A patch of protein surface crowded with charged and polar groups is awkward to bind, because water already satisfies those groups and a binder must offer a partner for each one it buries. The site considered here, on a NUDIX hydrolase from unclassified Candidatus Peregrinibacteria, is such a patch: a polar loop runs into a helix that mixes lysine, arginine and glutamate with a few aliphatic side chains. The binder is an antibody Fv. Every structure and outcome described here is a computational prediction, and none comes from an assay.

Target sequence: MKTWKTIKSKYVLRNKYLAIRKDDCLMENEKIAKDYFVIEKLDYAMIAAFTKENRLVMVEQYRHPVETIGFELPAGGLTHKNESIKLCAKRELLEETGYSIKSLKKIGEFHAASGILNNKMHLFIGYGAIKTHEQNLDENEQISPLLFSKQKVLKLLKQGKIKDASTALTLSIIINNNLWNI

Starting design: VH: EVQLVESGGGLVQPGGSLRLSCAASGFDDDDALQNWVRQAPGKGLEWVSYIDEDGSNIYYADSVKGRFTISRDNAKNSLYLQMNSLRAEDTAVYYCARHKEKKTPKSLVDVIQYWGQGTLVTVSS VL: DIVMTQSPLSLPVTPGEPASISCRSSQSLVYFKGKTYLDWYLQKPGQSPQLLIYLVSNRASGVPDRFSGSGSGTDFTLKISRVEAEDVGVYYCMQNDWNYTFGQGTRLEIK

Predicted complex (target, then binder):
């Protein structure tokens, strides 16, 4: 199987918040895939940060596109292309929860939504998180930090109450690899 | 106590190749963002190339794309620049430049904090 | 590419007097969350560049209080409230967002 060749690209919308293009592509079978929509976004980072007491730093957050409040791991996108994805993880943790962390490790890298988005999500784990700052939220954010035990997280996952896919994926990786308790 | 030391500069003819190295010591991390920045004699600073923590994201100035290759070895705390198809306009002092995380009252930012002493590359017939 | 333009390119100053250096970007440096990635560097004679100011107005460690940075959008300023002999060198602004670009440099000289 060979990748398609992009013949033509045109932006339908492009501003500081959102870039959407449509592509015409030559497929392997010589047919043209017309008007394939791509949403362009910078990558984002998500971090599972543990306190010294072995509690997971979580957030409760309102998500307007689905009009719900849910439990998520701290996460956010790069603010610019040259920002380190590792720094992005630490920065979003600090801004959303007030917790600082000195070191972290990547535990995964995944396409965010490969049928329409061109960005990746980067998943991190870190230990020894300490609250050092007050929250610093954007005007358009409603986020409350929480500390969860392992038992609470396992219950929420079993009940299907973690609705954010990247949060559920990150937690499942951590649990399946026995990374909670270091 | 922290130190960046460039090496590998010298005189080379147009069309030639040269490999620059930058050794870091005294840093408490081994995965900082790093750059090459050059300065032609009597001229200003010009960014050359950027490499992220693990080499997943690499960028080049348009003036060097296709000719220069940045790389890193985090185990050795070293940064490299392979320069091919050199031209007279590549004559410059080449600095390696290393980022540091800075805490602000409300956030974190990454800035180019540390610079080596530079290594001179002269491209001349 | 974002072009950074400095003014003046040469700045003779009497010791003890204030100095002001302007930097203009070809497009706005205000990004989402309101952060502006604009840094200032000083290169003293015969030395490597050193970080002076980051994120428009934050002094790097060890930088004296007489240095201050300000600005927004496309227009940025570095001020030295009282110039000292050790301040001699070339000052560069740099946009710290994409494909880093430096201003041309402002040479500050005594007298």
């Amino acid at each position: 199987m060979k990748t398609w060749k992009t013949i033509k690209s045109k932006y339908v919308l492009r501003n500081k918040y959102l870039a959407i293009r449509k592509d015409d592509c030559l497929m392997e079978n010589e047919k043209i895939a017309k008007d394939y929509f791509v949403i362009e976004k910078l990558d984002y980072a998500m971090i599972a940060a543990f306190t010294k007491e072995n509690r997971l730093v979580m957030v409760e957050q309102y998500r307007h596109p689905v009009e719900t409040i849910g439990f998520e791991l701290p996460a956010g996108g790069l603010t610019h292309k040259n920002e380190s994805i590792k720094l992005c993880a630490k920065r979003e943790l600090l801004e959303e929860t007030g917790y600082s962390i000195k070191s972290l490790k990547k535990i995964g890298e995944f396409h965010a939504a490969s049928g329409i988005l061109n960005n990746k999500m980067h998943l991190f784990i870190g230990y020894g998180a300490i609250k050092t700052h007050e929250q610093n939220l954007d005007e358009n954010e409603q986020i409350s930090p929480l500390l969860f035990s392992k038992q609470k997280v396992l219950k929420l996952l079993k009940q299907g109450k973690i609705k954010d896919a990247s949060t559920a994926l990150t937690l499942s990786i951590i649990i399946n690899n026995n990374l909670w308790n270091i | 106590e922290v130190q960046l030391v460039e090496s590998g500069g010298g005189l080379v003819q147009p069309g030639g190749s040269l490999r620059l190295s930058c050794a870091a010591s005294g840093f408490d991390d081994d995965d900082a963002l790093q750059n090459w920045v050059r300065q032609a004699p009597g001229k200003g600073l010009e960014w050359v190339s950027y490499i992220d923590e693990d080499g997943s994201n690499i960028y080049y100035a348009d003036s060097v794309k296709g000719r220069f290759t940045i790389s890193r070895d985090n185990a050795k705390n070293s940064l490299y620049l392979q320069m091919n198809s050199l031209r007279a306009e590549d004559t410059a002092v080449y600095y390696c430049a290393r980022h540091k995380e800075k805490k602000t009252p409300k956030s974190l930012v990454d800035v180019i904090q540390y610079w080596g002493q530079g290594t001179l590359v002269t491209v001349s017939s | 590419d974002i072009v950074m333009t400095q003014s003046p390119l040469s700045l003779p100053v009497t010791p003890g007097e204030p100095a002001s250096i302007s930097c203009r970007s070809s497009q706005s440096l205000v990004y989402f969350k309101g952060k502006t990635y604009l840094d200032w560097y000083l290169q003293k004679p015969g030395q490597s560049p050193q970080l002076l100011i980051y994120l428009v107005s934050n002094r790097a460690s060890g930088v004296p209080d007489r240095f201050s940075g300000s600005g927004s959008g496309t227009d940025f300023t570095l001020k030295i409230s009282r110039v000292e002999a050790e301040d001699v060198g070339v000052y560069y602004c740099m946009q710290n967002d994409w494909n880093y670009t430096f201003g041309q440099g402002t040479r500050l000289e005594i007298k």

Residues are numbered sequentially along each chain, not by an antibody scheme, and binder residues are marked heavy or light. At the start, heavy CDR-H3 lies against the target's helix. Heavy Leu108 nestles among target Leu87, Lys90, Arg91 and Leu94, and heavy Glu101 pairs with Lys90. CDR-H2, CDR-L1 and CDR-L3 gather around the target loop from Thr79 to Ser84. Each mutant is made from the best design so far, the incumbent, and judged against it.

The first mutant is heavy D31Y, and its predicted binding is on par with the incumbent's. Heavy Asp31, in CDR-H1, forms a salt bridge with target Lys86, which the tyrosine only grazes. Elsewhere, heavy Glu53 loses its packing against target Ser84, while the light chain picks up contacts with target Lys16, Thr79 and His80. Either the salt bridge is worth little, as is common for ion pairs near water, or the gains offset its loss. The aspartate stays.

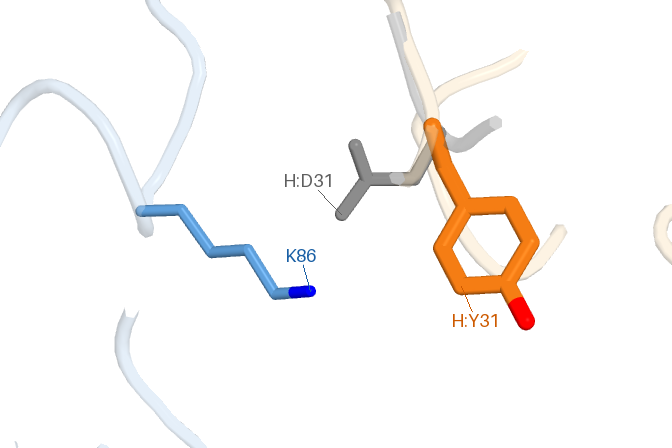
Heavy D31Y beside target Lys86, with the old side chain in gray, the new one in orange and the target in blue. Here and below, any dashes link polar atoms that lie close in one sampled model; the text counts only contacts that most of the models share.

Modeling suggests that, upon light Y31N, the binder gains affinity for the target. This CDR-L1 tyrosine scarcely reaches target Thr79, whereas asparagine forms a hydrogen bond to that residue's backbone. Nearby, light Lys33 settles against Thr79 and light Tyr37 gains a hydrogen bond to target His80, while heavy Glu53 comes to rest on target Lys86. A short amide plausibly suits the spot because it can meet the backbone where a long aromatic side chain cannot. This mutant becomes the incumbent.

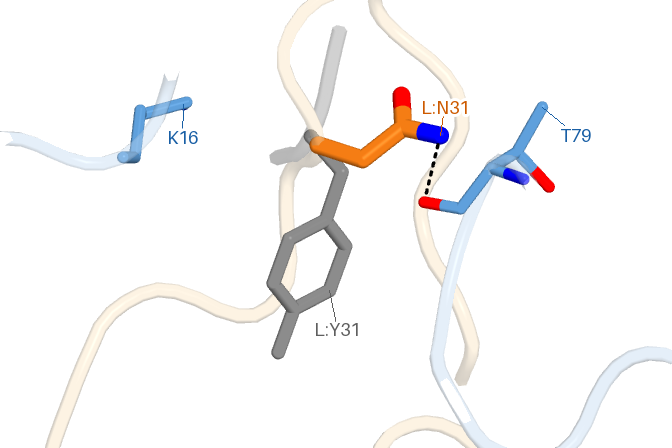
Light Y31N with target Lys16 and Thr79.

According to the model, heavy L33W probably lowers affinity. Heavy Leu33, in CDR-H1, rests on target Ser84, and tryptophan spreads across Asn82, Glu83 and Ser84. However, the hydrogen bonds from heavy Glu53 to target Ser84 and from light Tyr37 to target His80 disappear. The rigid ring may disturb the fit around the loop, so touching more of the target need not mean holding it better. Leucine is retained.

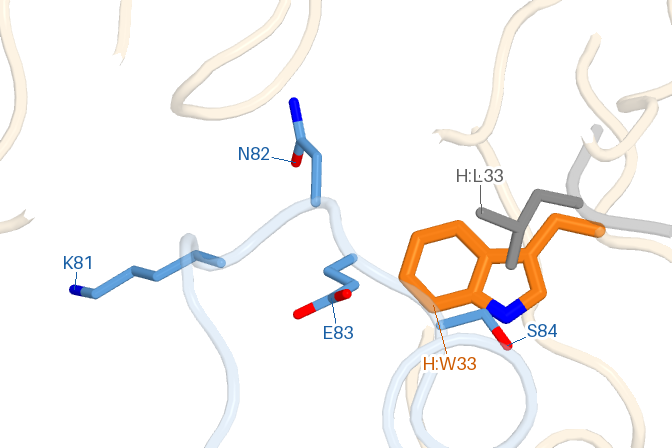
Heavy L33W with the target loop from Lys81 to Ser84.

Against the incumbent, heavy T104K is predicted to bind worse. The backbone of heavy Thr104, in CDR-H3, forms a hydrogen bond with target His133, but the lysine finds no lasting partner. Heavy Lys106 trades its backbone hydrogen bond to target Asn136 for packing against His133 and Glu134, and light Tyr37 loses its bond to target His80. The substitution seems to shift CDR-H3, which illustrates how a side chain can matter even where the backbone makes the contact. Threonine stays.

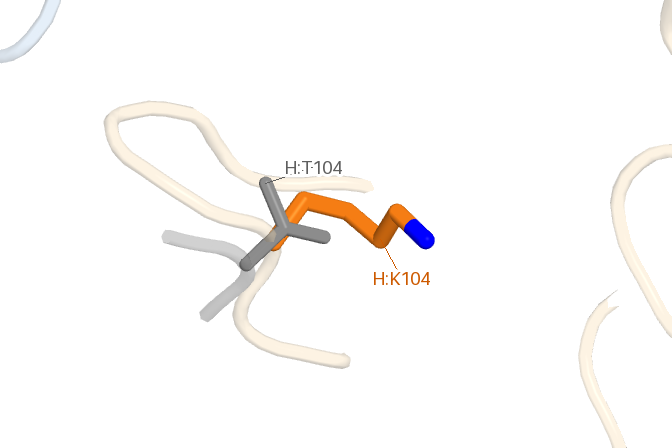
Heavy T104K, with no target residue near enough to be drawn.

The binder is next altered by heavy L33H, and its computed grip loosens greatly. Histidine keeps leucine's packing against target Ser84 and adds a hydrogen bond to it. Light Tyr37 gains packing against target Thr79 and again loses its bond to His80. These contacts do not explain so large a drop. Taken with the tryptophan result, the outcome suggests that an aromatic ring sits poorly at this position. The incumbent stands.

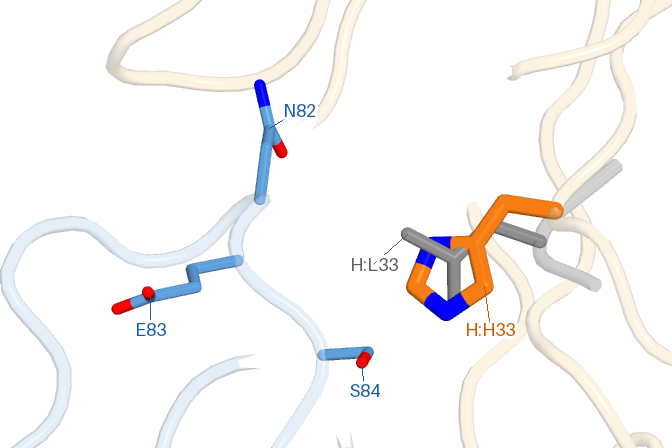
Heavy L33H with target Asn82, Glu83 and Ser84.

For heavy L108M, the prediction is a binder about level with the incumbent. In the incumbent's structure, this CDR-H3 leucine lies against target Lys90, Arg91 and Leu94. Methionine keeps Lys90 and Arg91 but exchanges Leu94 for Leu87. Lysine and arginine have hydrocarbon stems beneath their charged tips, so together with the leucines they offer a greasy surface that either side chain can apparently cover. Leucine is kept.

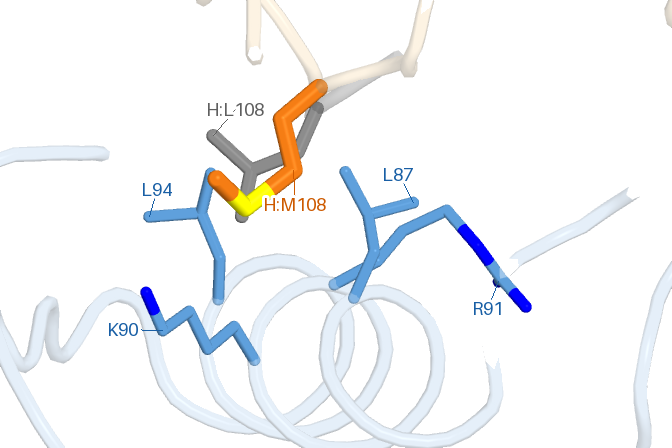
Heavy L108M with target Leu87, Lys90, Arg91 and Leu94.

Modeling indicates that light D97L increases affinity. Light Asp97, in CDR-L3, only brushes target His80, Lys81 and Asn82. With leucine there, the position forms a main-chain hydrogen bond with the backbone of Lys81. Light Asn96 gives up its backbone bond to target His80, but light Asn99 bonds to target Asn82, heavy Tyr50 packs against the same residue, and light Trp98 reaches target Leu42. Since leucine's own new bond uses its backbone, the benefit probably comes from reseating CDR-L3, perhaps helped by removing a charge that had no firm partner on the target. The substitution joins light Y31N in the incumbent.

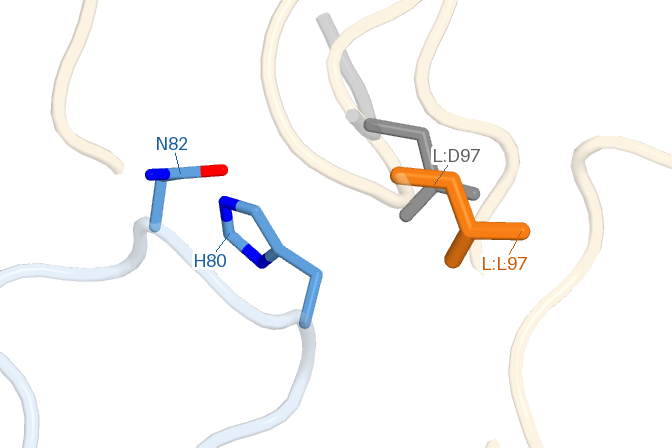
Light D97L with target His80 and Asn82.

By the model's account, light Y37R probably leaves affinity unchanged. The CDR-L1 tyrosine forms hydrogen bonds with target Thr79 and His80 and leans on His80, and arginine preserves only the His80 contacts. Light Asn31 swaps its bond to the Thr79 backbone for another to the same residue, and light Phe32 and Trp98 lose touch with target Tyr17 and Leu42, respectively. Meanwhile, heavy Lys103 and Thr104 engage target His133. Gains and losses appear to cancel, and tyrosine remains.

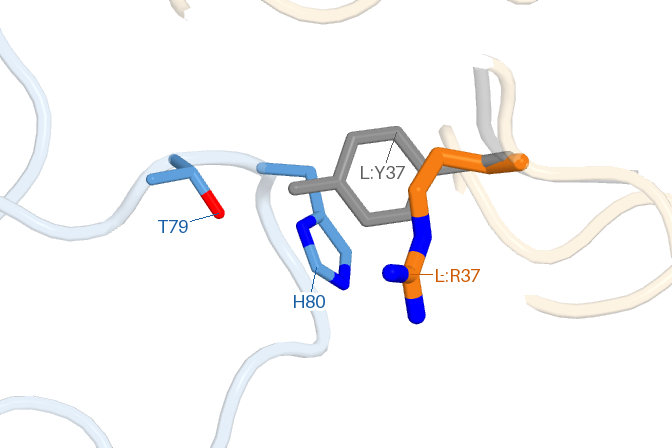
Light Y37R with target Thr79 and His80.

Compared with the incumbent, heavy S56T is expected to bind about equally well. Heavy Ser56, in CDR-H2, forms a hydrogen bond with target Lys106. Threonine loses that bond and makes only glancing contact with target Glu109. A bond to a flexible lysine may be worth little when water can readily replace it. The substitution is not carried forward.

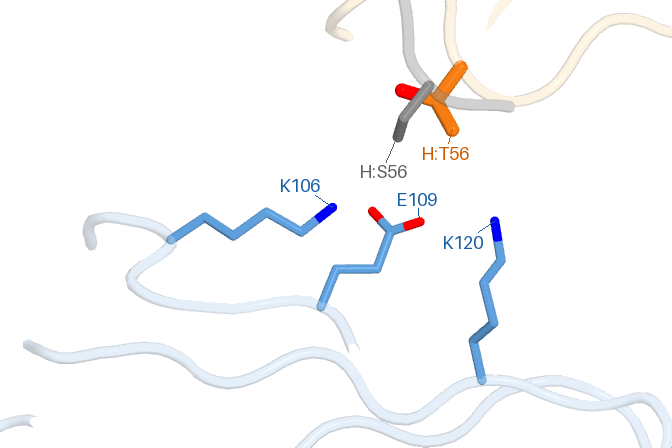
Heavy S56T with target Lys106, Glu109 and Lys120.

The same position is then altered by heavy S56E, and the modeled grip stays much as it was. Glutamate turns serine's hydrogen bond with target Lys106 into a salt bridge, but also brings its negative charge close to target Glu109. Attraction and repulsion may balance, although the similar showing of serine, threonine and glutamate could simply mean that this position contributes little. Serine stays.

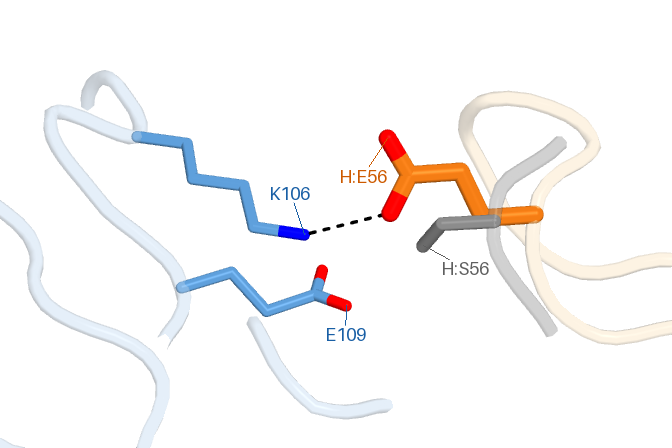
Heavy S56E with target Lys106 and Glu109.

For heavy N57R, the prediction is tighter binding than the incumbent's. This CDR-H2 asparagine hardly meets target Asp43 and His122. Arginine forms hydrogen bonds to the backbone of target Lys81 and Glu83, with no change in contacts elsewhere. Its long side chain ends in a guanidinium group, a good donor to backbone carbonyls, and that combination of reach and chemistry likely explains the gain. The mutant becomes the incumbent, keeping both light-chain substitutions.

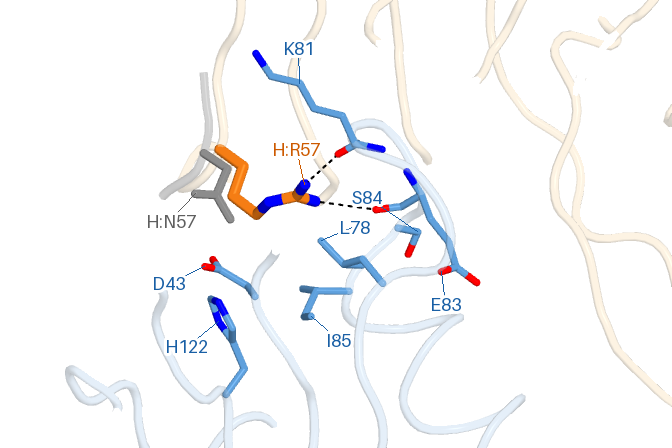
Heavy N57R among target residues including Asp43, Lys81, Glu83 and His122.

Modeling suggests that, with heavy R57H, the binder loses affinity. Histidine gives up the backbone bonds to target Lys81 and Glu83 and bonds to target Asp43 instead. Heavy Thr104 regains its backbone bond to target His133, but the new contacts evidently do not compensate. Like asparagine, histidine seems too short to bridge the loop's backbone groups. Arginine is retained.

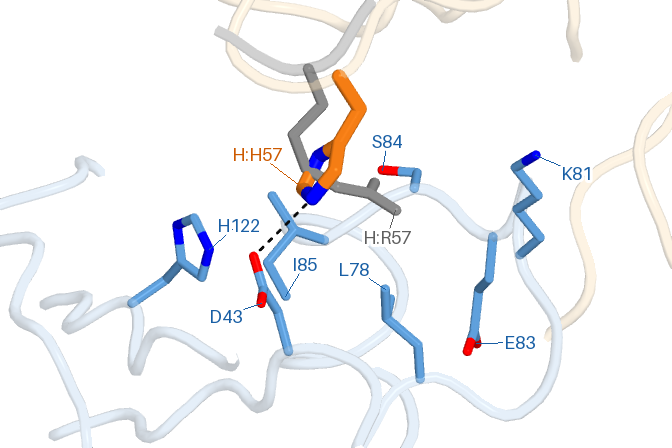
Heavy R57H among target residues including Asp43, Lys81, Glu83 and His122.

According to the model, heavy L33N probably does not alter affinity. Asparagine rests on target Ser84 as leucine does. Heavy Glu53 gains packing against Ser84 and hydrogen bonds to the backbone of target Ile85 and Lys86, while light Asn99 loses its packing against target Lys81. Asparagine resembles leucine in its branching and rough size, so the variants here suggest that shape matters more than polarity: compact side chains are tolerated and rings are not. The incumbent keeps leucine.

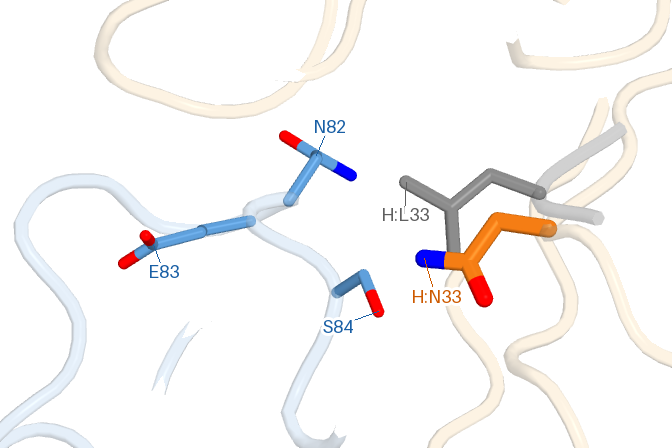
Heavy L33N with target Asn82, Glu83 and Ser84.

Set against the incumbent, light N99D is predicted to bind about as well. In CDR-L3, aspartate preserves asparagine's packing against target Lys81 and its backbone bond to target Asn82, and adds a salt bridge to Lys81. Heavy Asp52 also engages target Ile85, and light Tyr37 bonds to target His80. These additions bring no clear benefit, perhaps because stripping water from the charges costs about as much as pairing them returns. Asparagine stays.

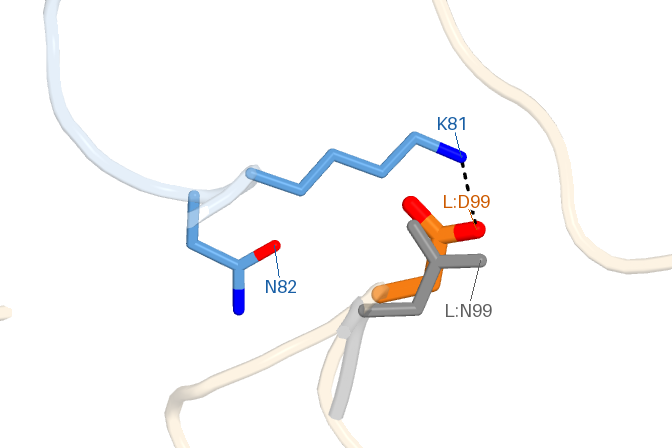
Light N99D with target Lys81 and Asn82.

The best design overall carries light Y31N + light D97L + heavy N57R. It is predicted to bind far better than the starting design, and its interface is modeled with confidence.

Final design: VH: EVQLVESGGGLVQPGGSLRLSCAASGFDDDDALQNWVRQAPGKGLEWVSYIDEDGSRIYYADSVKGRFTISRDNAKNSLYLQMNSLRAEDTAVYYCARHKEKKTPKSLVDVIQYWGQGTLVTVSS VL: DIVMTQSPLSLPVTPGEPASISCRSSQSLVNFKGKTYLDWYLQKPGQSPQLLIYLVSNRASGVPDRFSGSGSGTDFTLKISRVEAEDVGVYYCMQNLWNYTFGQGTRLEIK

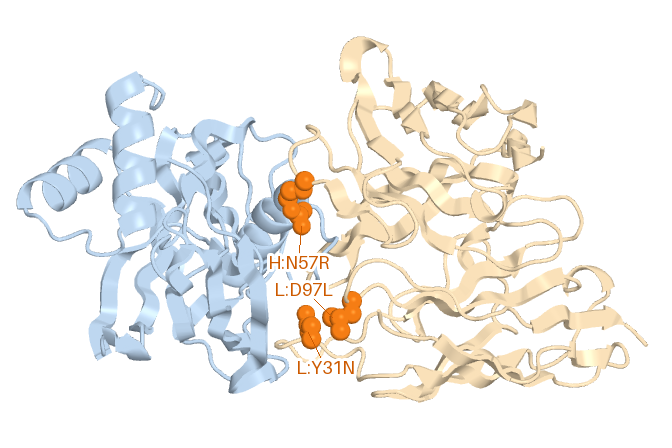
The final complex, with the target in pale blue, the binder in pale orange and the side chains that differ from the start as orange spheres.

What the predictions favor most on this target is hydrogen bonding to the backbone of its loop from Thr79 to Glu83. They prefer a short amide at light 31, the long donor arginine at heavy 57, and leucine over aspartate at light 97, where the main chain makes the bond. Aromatic residues surround that loop, namely heavy Tyr50 and Tyr59 and light Tyr37, Trp98 and Tyr100, though of these only light Tyr37 is tested, and arginine serves about as well there. On the target's helix, an aliphatic side chain at heavy 108, leucine or methionine, covers the greasy surface. Heavy Glu101 pairs with target Lys90, and light Lys33 with target Glu92 and Glu95, although the worth of these pairs is untested.

The predictions also favor a compact side chain at heavy 33 and threonine at heavy 104. They argue against aromatic rings at heavy 33, lysine at heavy 104 and histidine at heavy 57, and they give no clear reward for extra salt bridges to the target's lysines.